Mutating a nanobody against a dinitrogenase iron-molybdenum cofactor protein

The target is a dinitrogenase iron-molybdenum cofactor protein from Mycoplasmatota.

Target sequence: MLVVAIAVKDNLIAQHFGHCDYFKVYEVENNQIKNDYQIKNPPHQKGALPNFLYQNNINVVITGNLGEMAVNNLVNLGIEAIRGVEGQPEEIIKKYLNNTLESSNVICEEHQNHNH

Starting nanobody, numbered sequentially: QVQLVESGGGSVQAGGSLRLSCAASGNTLIVRAYGWFRQAPGKEREGVAALHRLLGRTYYADSVKGRFTVSLDNAKNTVYLQMNSLKPEDTALYYCAAEDLSKINVTLEPSDYAYWGQGTQVTVSA

Predicted complex (target, then binder):
């Protein structure tokens, strides 16, 4: 069983990991979603989110923006960290499972126009 | 931070089978995917197969689909490539590689892989 958490704000993937409304959690087995639920984002504490996700048995976290320190903390806890995606959680989980995620990591805010 | 050691190469006649092993050590928690690559003389290195470490999902080059199988033994941190129905064109130096967190999707592109083994030779005679 693989447990995937997607940071959500306003029904979309949150662009700020620590400022999401909740995590949408998917339990995956044999490349199929077997269950889904939500975990409320805990009260703000610096650096607390990686340990919180670990304590909730999360294996993978998907979010829009994530700093390098948070990535390193998650990875050191054995949590795969995927950043730079946009869209609805329901769409993103399917793309993750099918290896068809589209990255918004292309440099775009300063060097080129795109609508991500 | 990740070391990879391949073994299991050798010579076999066309139609035969070989199983390659890749022992991974070090900080394997940073590995998103393991891959097998090969390079024949005079050719560029090409992707053969890949496996997502957590999902167990596998990916294959069209030239090996149905003949090759990649797998992972998590307890041993060992990646395998079972090669069946071998052809002379499968002759190459085979490399194990690991992809870290720098990419979103698992690929068969050598440039996306950060850690590499030394390679093991596979020779398939007609």
């Amino acid at each position: 069983m693989l447990v995937v958490a997607i940071a959500v704000k306003d029904n979309l993937i949150a662009q700020h990991f620590g400022h999401c409304d909740y995590f949408k959690v998917y339990e995956v087995e044999n490349n199929q979603i077997k269950n889904d639920y939500q975990i409320k984002n805990p009260p703000h504490q610096k650096g607390a989110l990686p340990n919180f996700l670990y304590q909730n048995n999360i294996n993978v976290v998907i979010t829009g923006n994530l700093g390098e320190m948070a990535v390193n903390n998650l990875v050191n806890l054995g949590i795969e960290a995927i950043r730079g995606v946009e869209g609805q959680p329901e769409e993103i989980i399917k793309k993750y499972l099918n290896n068809t995620l589209e990255s918004s990591n292309v440099i775009c805010e300063e060097h080129q126009n795109h609508n991500h | 931070q990740v070391q990879l050691v391949e073994s299991g190469g050798g010579s076999v006649q066309a139609g035969g089978s070989l199983r390659l092993s890749c022992a991974a050590s070090g900080n394997t928690l940073i590995v998103r995917a393991y891959g097998w690559f090969r390079q024949a003389p005079g050719k560029e290195r090409e992707g053969v197969a890949a496996l997502h470490r957590l999902l167990g999902r596998t990916y294959y080059a069209d030239s090996v689909k149905g003949r090759f199988t990649v797998s992972l033994d998590n307890a041993k941190n060992t990646v395998y490539l079972q090669m069946n129905s071998l052809k002379p064109e499968d002759t190459a130096l085979y490399y194990c590689a690991a992809e870290d967190l720098s990419k979103i999707n698992v690929t068969l592109e050598p440039s996306d892989y950060a850690y590499w083994g030394q390679g093991t030779q596979v020779t398939v005679s007609a």

All structures and outcomes here are computed predictions, with nothing measured in a lab.

The first candidate carries Leu54→Ala, Ile104→Phe and Val106→Pro, and its predicted effect on binding is strongly unfavorable. In the starting binder, Leu54 rests against the target's Leu2 and Glu80, Ile104 meets its Leu101 and Ser103, and the Val106 backbone hydrogen-bonds to its Asn99. Proline could disturb that bond, but the candidate has no reliable pose to inspect.

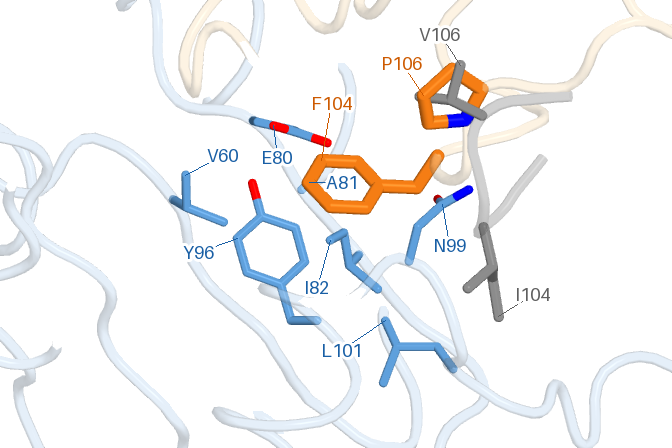
Ile104→Phe and Val106→Pro overlaid on the earlier pose near target Ile82 and Asn99, with old side chains gray, new ones orange and target residues blue. Only one of the repeated predictions is pictured each time, with dashes for its possible hydrogen bonds; the discussion ignores those that don't recur across predictions.

Arg32→Ile, Tyr59→Asn and Ile104→Met together seem to diminish predicted affinity sharply, leaving the binder's placement uncertain. Arg32, in CDR1, forms a salt bridge with target Glu80. Isoleucine cannot supply that charge, though the other mutations may share the blame.

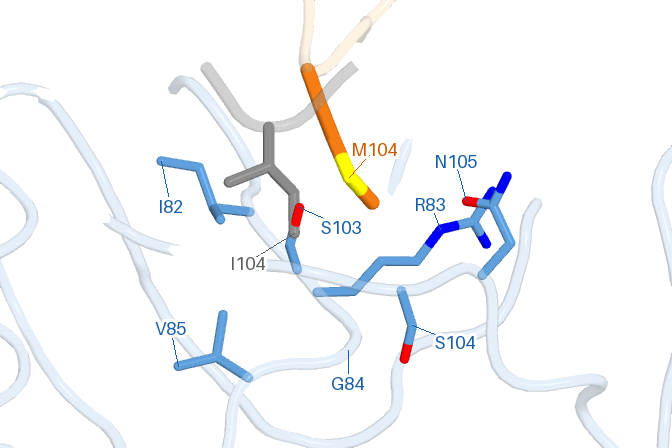
Ile104→Met beside target Ile82, Arg83 and Ser103.

With Tyr59→Gln alone in place, predicted binding falls. This CDR2 tyrosine lies against target Asn99, and glutamine yields no dependable pose. The flat ring probably offers a surface that a flexible amide cannot match.

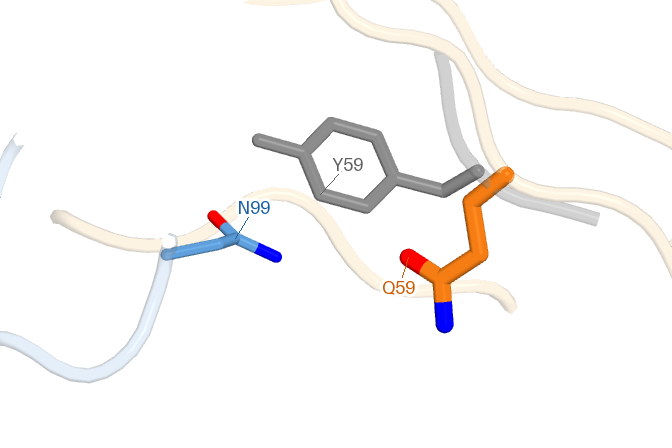
Tyr59→Gln beside target Asn99.

It seems that Tyr59→Gly is very unfavorable to modelled binding. No clear pose emerges, but the steeper drop fits the same reading, since glycine leaves no side chain to meet target Asn99.

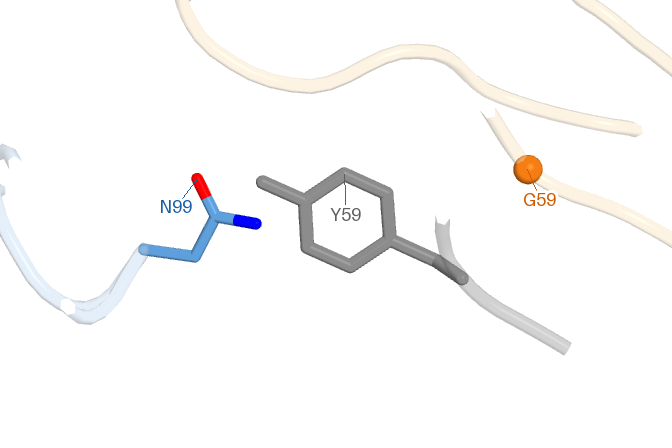
Tyr59→Gly beside target Asn99.

Swapping in Tyr59→Asp, Leu101→Gly and Ile104→Gln is expected to make a much weaker binder. Along with the ring, this removes two hydrophobic CDR3 side chains, including the leucine that touches target Val75. Lost packing is a plausible cause, although the new contacts are unresolved.

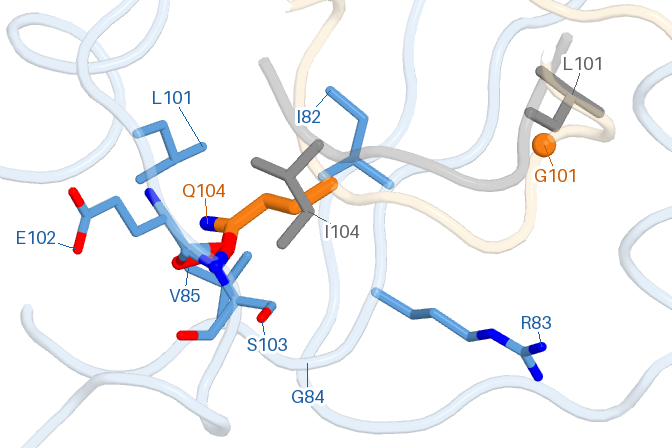
Ile104→Gln and Leu101→Gly with target Ile82, Glu102 and Ser103.

The prediction for Asn27→Ser, Arg32→Pro and Leu55→Ala is strongly unfavorable, with no settled pose. Binder Asn27 has no steady partner, but Arg32 pairs with target Glu80, and Leu55 covers the target's Leu2, Tyr96 and Leu97. Proline removes the charge, and alanine is probably too short for that hydrophobic patch.

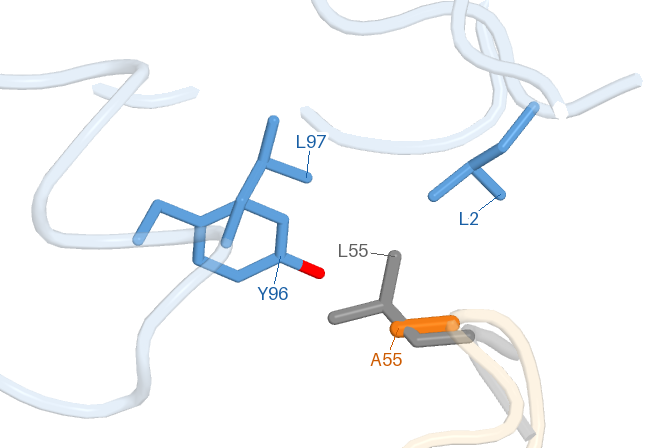
Leu55→Ala overlaid on the earlier pose, with target Leu2, Tyr96 and Leu97.

Arg32→Lys with Lys103→Thr seems to enhance predicted affinity, and this candidate replaces the start as the best design so far. Lysine keeps the salt bridge to target Glu80, while Thr103 grazes target Ile82 from a position that had no steady contact. The binder's Leu101 gains contact with target Gly78 and a backbone-to-backbone hydrogen bond with target Ala81. Binder Ile104 reaches target Glu102, while binder Leu29 leaves target Gly78. CDR3 may be seated more closely, though neither mutation can be credited alone.

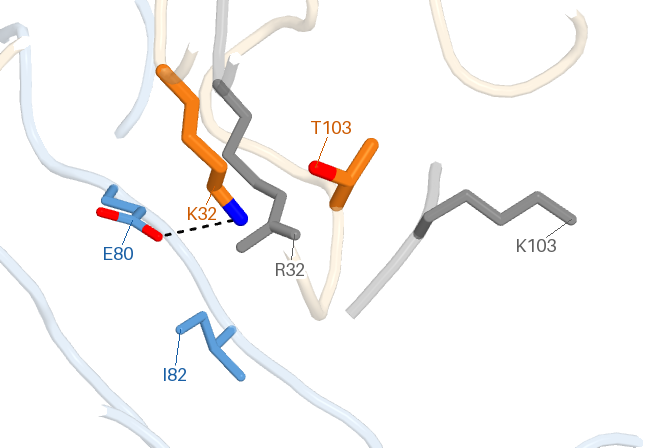
Arg32→Lys and Lys103→Thr with target Glu80 and Ile82.

With Leu101→Ser and Val106→Tyr added, computed binding falls steeply and the pose becomes unreliable. Binder Leu101 lies across the target's Val75, Gly78, Ile79 and Glu80, a span that serine is unlikely to cover. Tyrosine might also crowd the backbone bond to target Asn99.

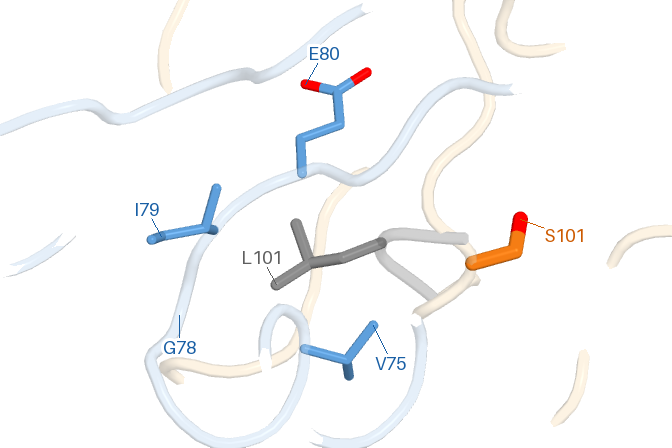
Leu101→Ser overlaid on the earlier pose, with target Val75, Gly78, Ile79 and Glu80.

Placed in the best design so far, Leu55→Val, Leu101→Asp and Val106→Ile appear highly unfavorable to predicted binding. Valine shortens the reach toward target Leu2 and Tyr96, and aspartate puts a negative charge where leucine touched target Glu80. Either could hurt, but no trustworthy pose tells us which.

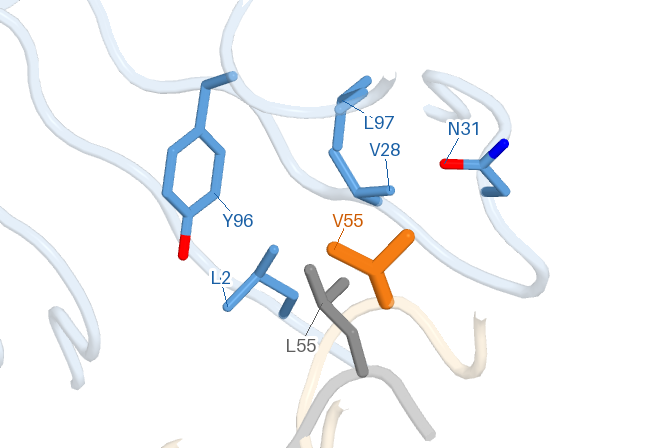
Leu55→Val with target Leu2, Tyr96 and Leu97.

Introducing Lys32→Arg, Tyr59→Ser and Thr103→Ser is predicted to leave a far weaker binder, with no well-defined pose. Arginine has already paired with target Glu80, and Thr103 only brushes target Ile82. Given the single mutations at binder position 59, losing the tyrosine is the likeliest cause.

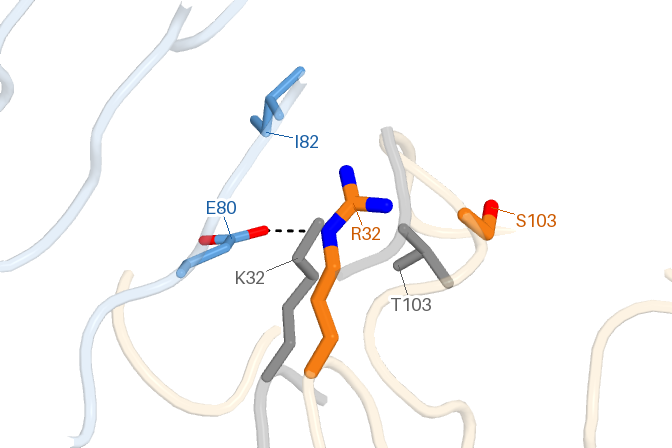
Lys32→Arg and Thr103→Ser with target Glu80 and Ile82.

The computed effect of Lys32→Arg, His52→Arg and Asn105→Leu is favorable, and all three carry forward. Arg32 keeps the salt bridge to target Glu80. In CDR2, His52 had hydrogen-bonded to target Glu80 and Tyr96, whereas Arg52 forms a salt bridge with the former and leans on the latter. In CDR3, Leu105 gives up asparagine's hydrogen bond to the backbone of target Leu101 and lies along the target's Asn99, Thr100 and Glu102.

Elsewhere, binder Ile104 picks up target Ile82, binder Leu54 slips from target Leu2, and binder Leu101 from target Val75 and Gly78. The added charge pairing and packing may outweigh those losses.

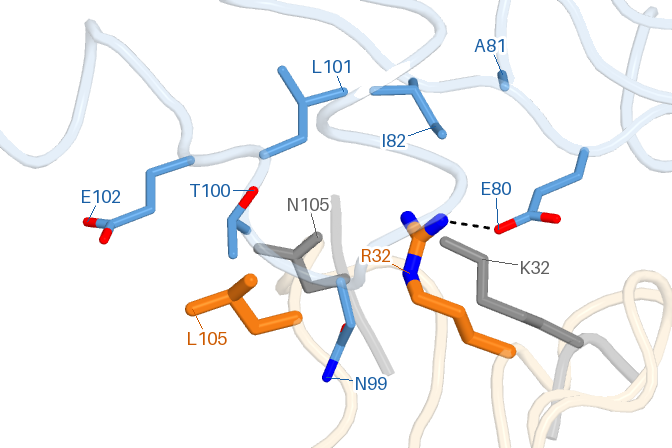
Asn105→Leu and Lys32→Arg with target Glu80, Asn99, Thr100 and Glu102.

Ile30→Thr, Leu54→Phe and Leu105→Gly seem to diminish modelled affinity greatly, and no convincing pose remains. Binder Ile30 and Leu54 touch the target only lightly. Phenylalanine may be too bulky near target Leu2 and Val60, while glycine removes the side chain lying along the target's Asn99 loop.

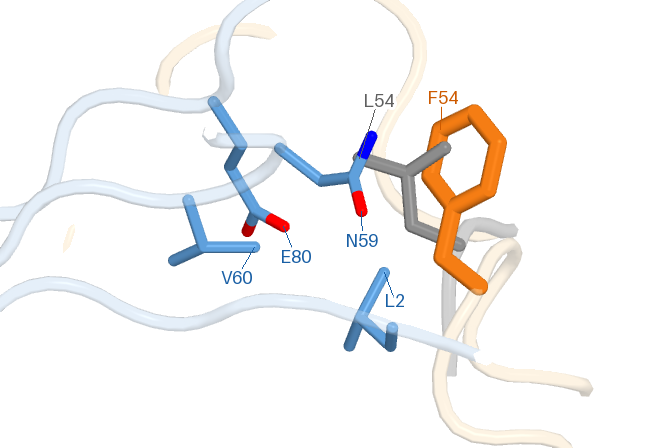
Leu54→Phe overlaid on the earlier pose, with target Leu2, Asn59, Val60 and Glu80.

With Leu55→Arg, Arg57→Gln and Ile104→Val in place, predicted binding plunges. A charge replaces the leucine facing target Leu2 and Leu97, and valine offers less bulk to target Ile82. Also gone is the CDR2 arginine that touches target Asn31 and hydrogen-bonds to the backbone of target Leu97. The pose is too uncertain to separate these effects.

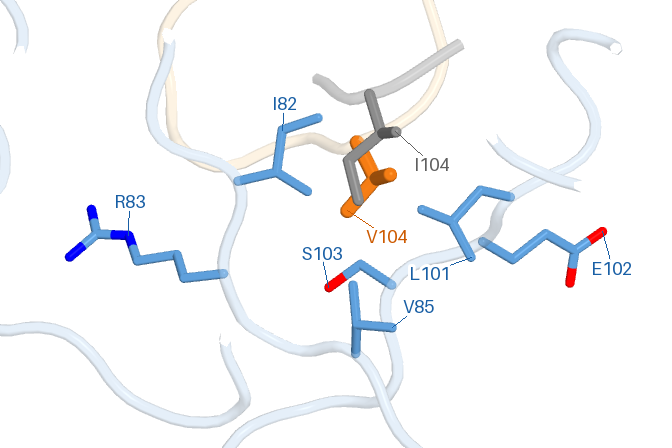
Ile104→Val with target Ile82, Leu101, Glu102 and Ser103.

It seems that Arg32→Ser, Arg52→Ser and Leu54→Phe are very unfavorable to computed binding. There are no reliable new contacts to read, but both arginines that pair with target Glu80 are gone, which could well be costly whatever the phenylalanine does.

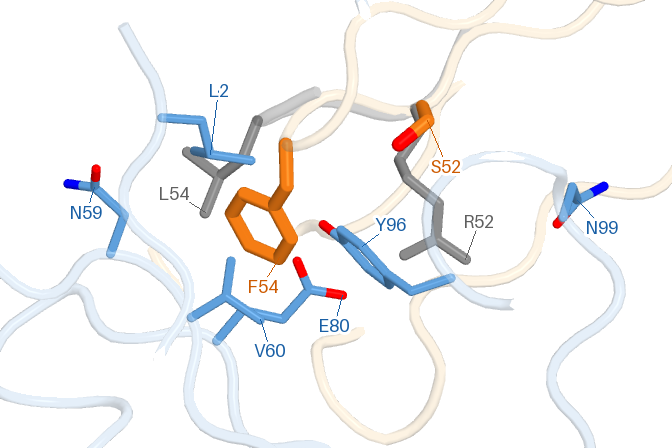
Leu54→Phe and Arg52→Ser overlaid on the earlier pose, with target Leu2, Glu80 and Tyr96.

Swapping in Glu99→Ile alone is expected to make a stronger binder, and the mutation is kept. Neither residue at this CDR3 position touches the target steadily, so the contacts do not explain the gain.

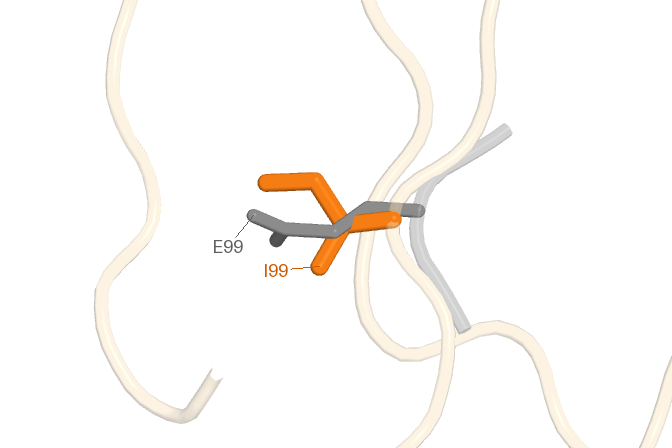
Glu99→Ile, with no target residue close enough to draw.

The prediction for Arg32→Asn, Arg57→Asn and Leu105→Arg is strongly unfavorable. Asn32 hardly reaches target Glu80, and Asn57 only skims target Asn31 and Leu97. Binder Arg52 also leaves that glutamate for the backbone of target Tyr96 and Leu97. Arg105 gains a salt bridge to target Glu102 and hydrogen bonds to the nearby target backbone, apparently too little to compensate.

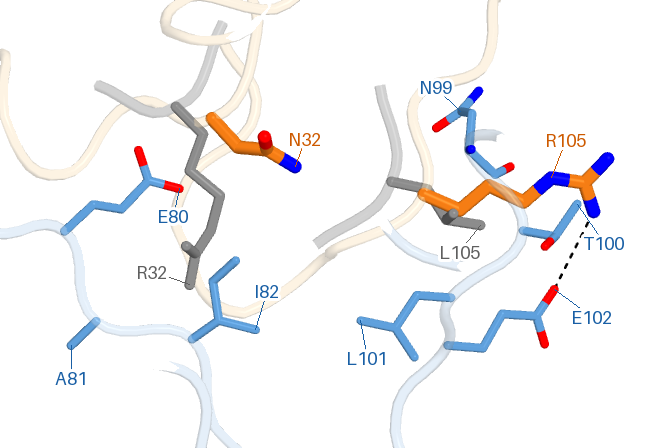
Leu105→Arg and Arg32→Asn with target Glu80, Asn99 and Glu102.

Thr28→Val, Arg57→Asp and Asp112→Ser seem to enhance predicted affinity, and all are kept. Asp57 hydrogen-bonds to target Asn31, replacing arginine's bond to the backbone of target Leu97. Binder positions 28 and 112 have no steady contact before or after, yet could contribute indirectly, and binder Leu55 loses touch with target Leu97.

Binder Arg52 again trades target Glu80 for the backbone of target Tyr96 and Leu97, but here Arg32 keeps its salt bridge and gains packing against the glutamate. This suggests that one positive partner for it can suffice.

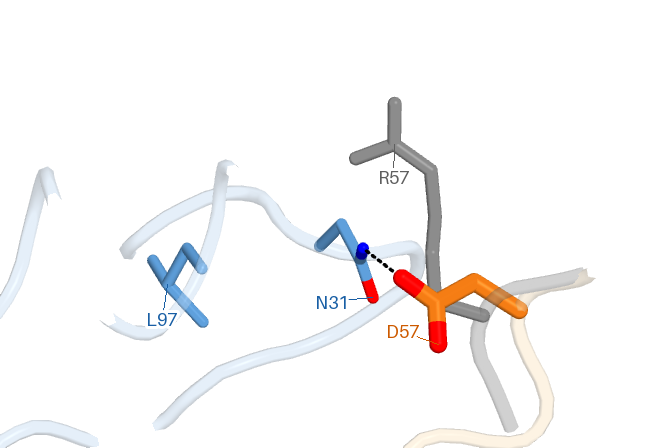
Arg57→Asp with target Asn31 and Leu97.

That candidate is the best overall, predicted to bind far better than the start and with a confidently modelled interface. It carries Thr28→Val, His52→Arg, Arg57→Asp, Glu99→Ile, Lys103→Thr, Asn105→Leu and Asp112→Ser.

Final sequence: QVQLVESGGGSVQAGGSLRLSCAASGNVLIVRAYGWFRQAPGKEREGVAALRRLLGDTYYADSVKGRFTVSLDNAKNTVYLQMNSLKPEDTALYYCAAIDLSTILVTLEPSSYAYWGQGTQVTVSA

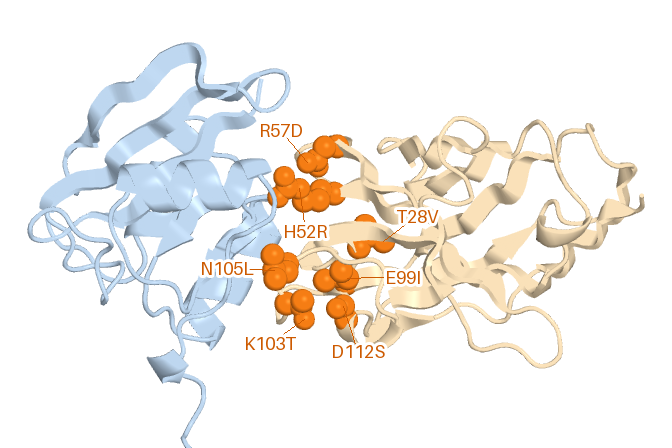
The final complex, with the target pale blue, the binder pale orange and side chains that differ from the start as orange spheres.

The predictions favor a binder with arginine or lysine at position 32 to pair with target Glu80. In CDR2, they favor Arg52 bonding to the backbone of target Tyr96 and Leu97, leucines at 54 and 55 around target Leu2, aspartate at 57 facing target Asn31, and tyrosine at 59 against target Asn99. In CDR3, they favor aliphatic side chains: Leu101 against target Glu80, Ile104 against target Ile82 and Leu101, and Leu105 along the target's Asn99 loop, to which the Val106 backbone also bonds. Isoleucine is preferred to glutamate at binder position 99, despite making no steady contact.

The clearest thing to avoid is replacing the binder's Tyr59 with a small or flexible polar residue. The predictions also disfavor removing the positive charge at 32, and shrinking or adding charge to the leucines at 55, 101 and 105, though those lessons come only from mutations made in combination.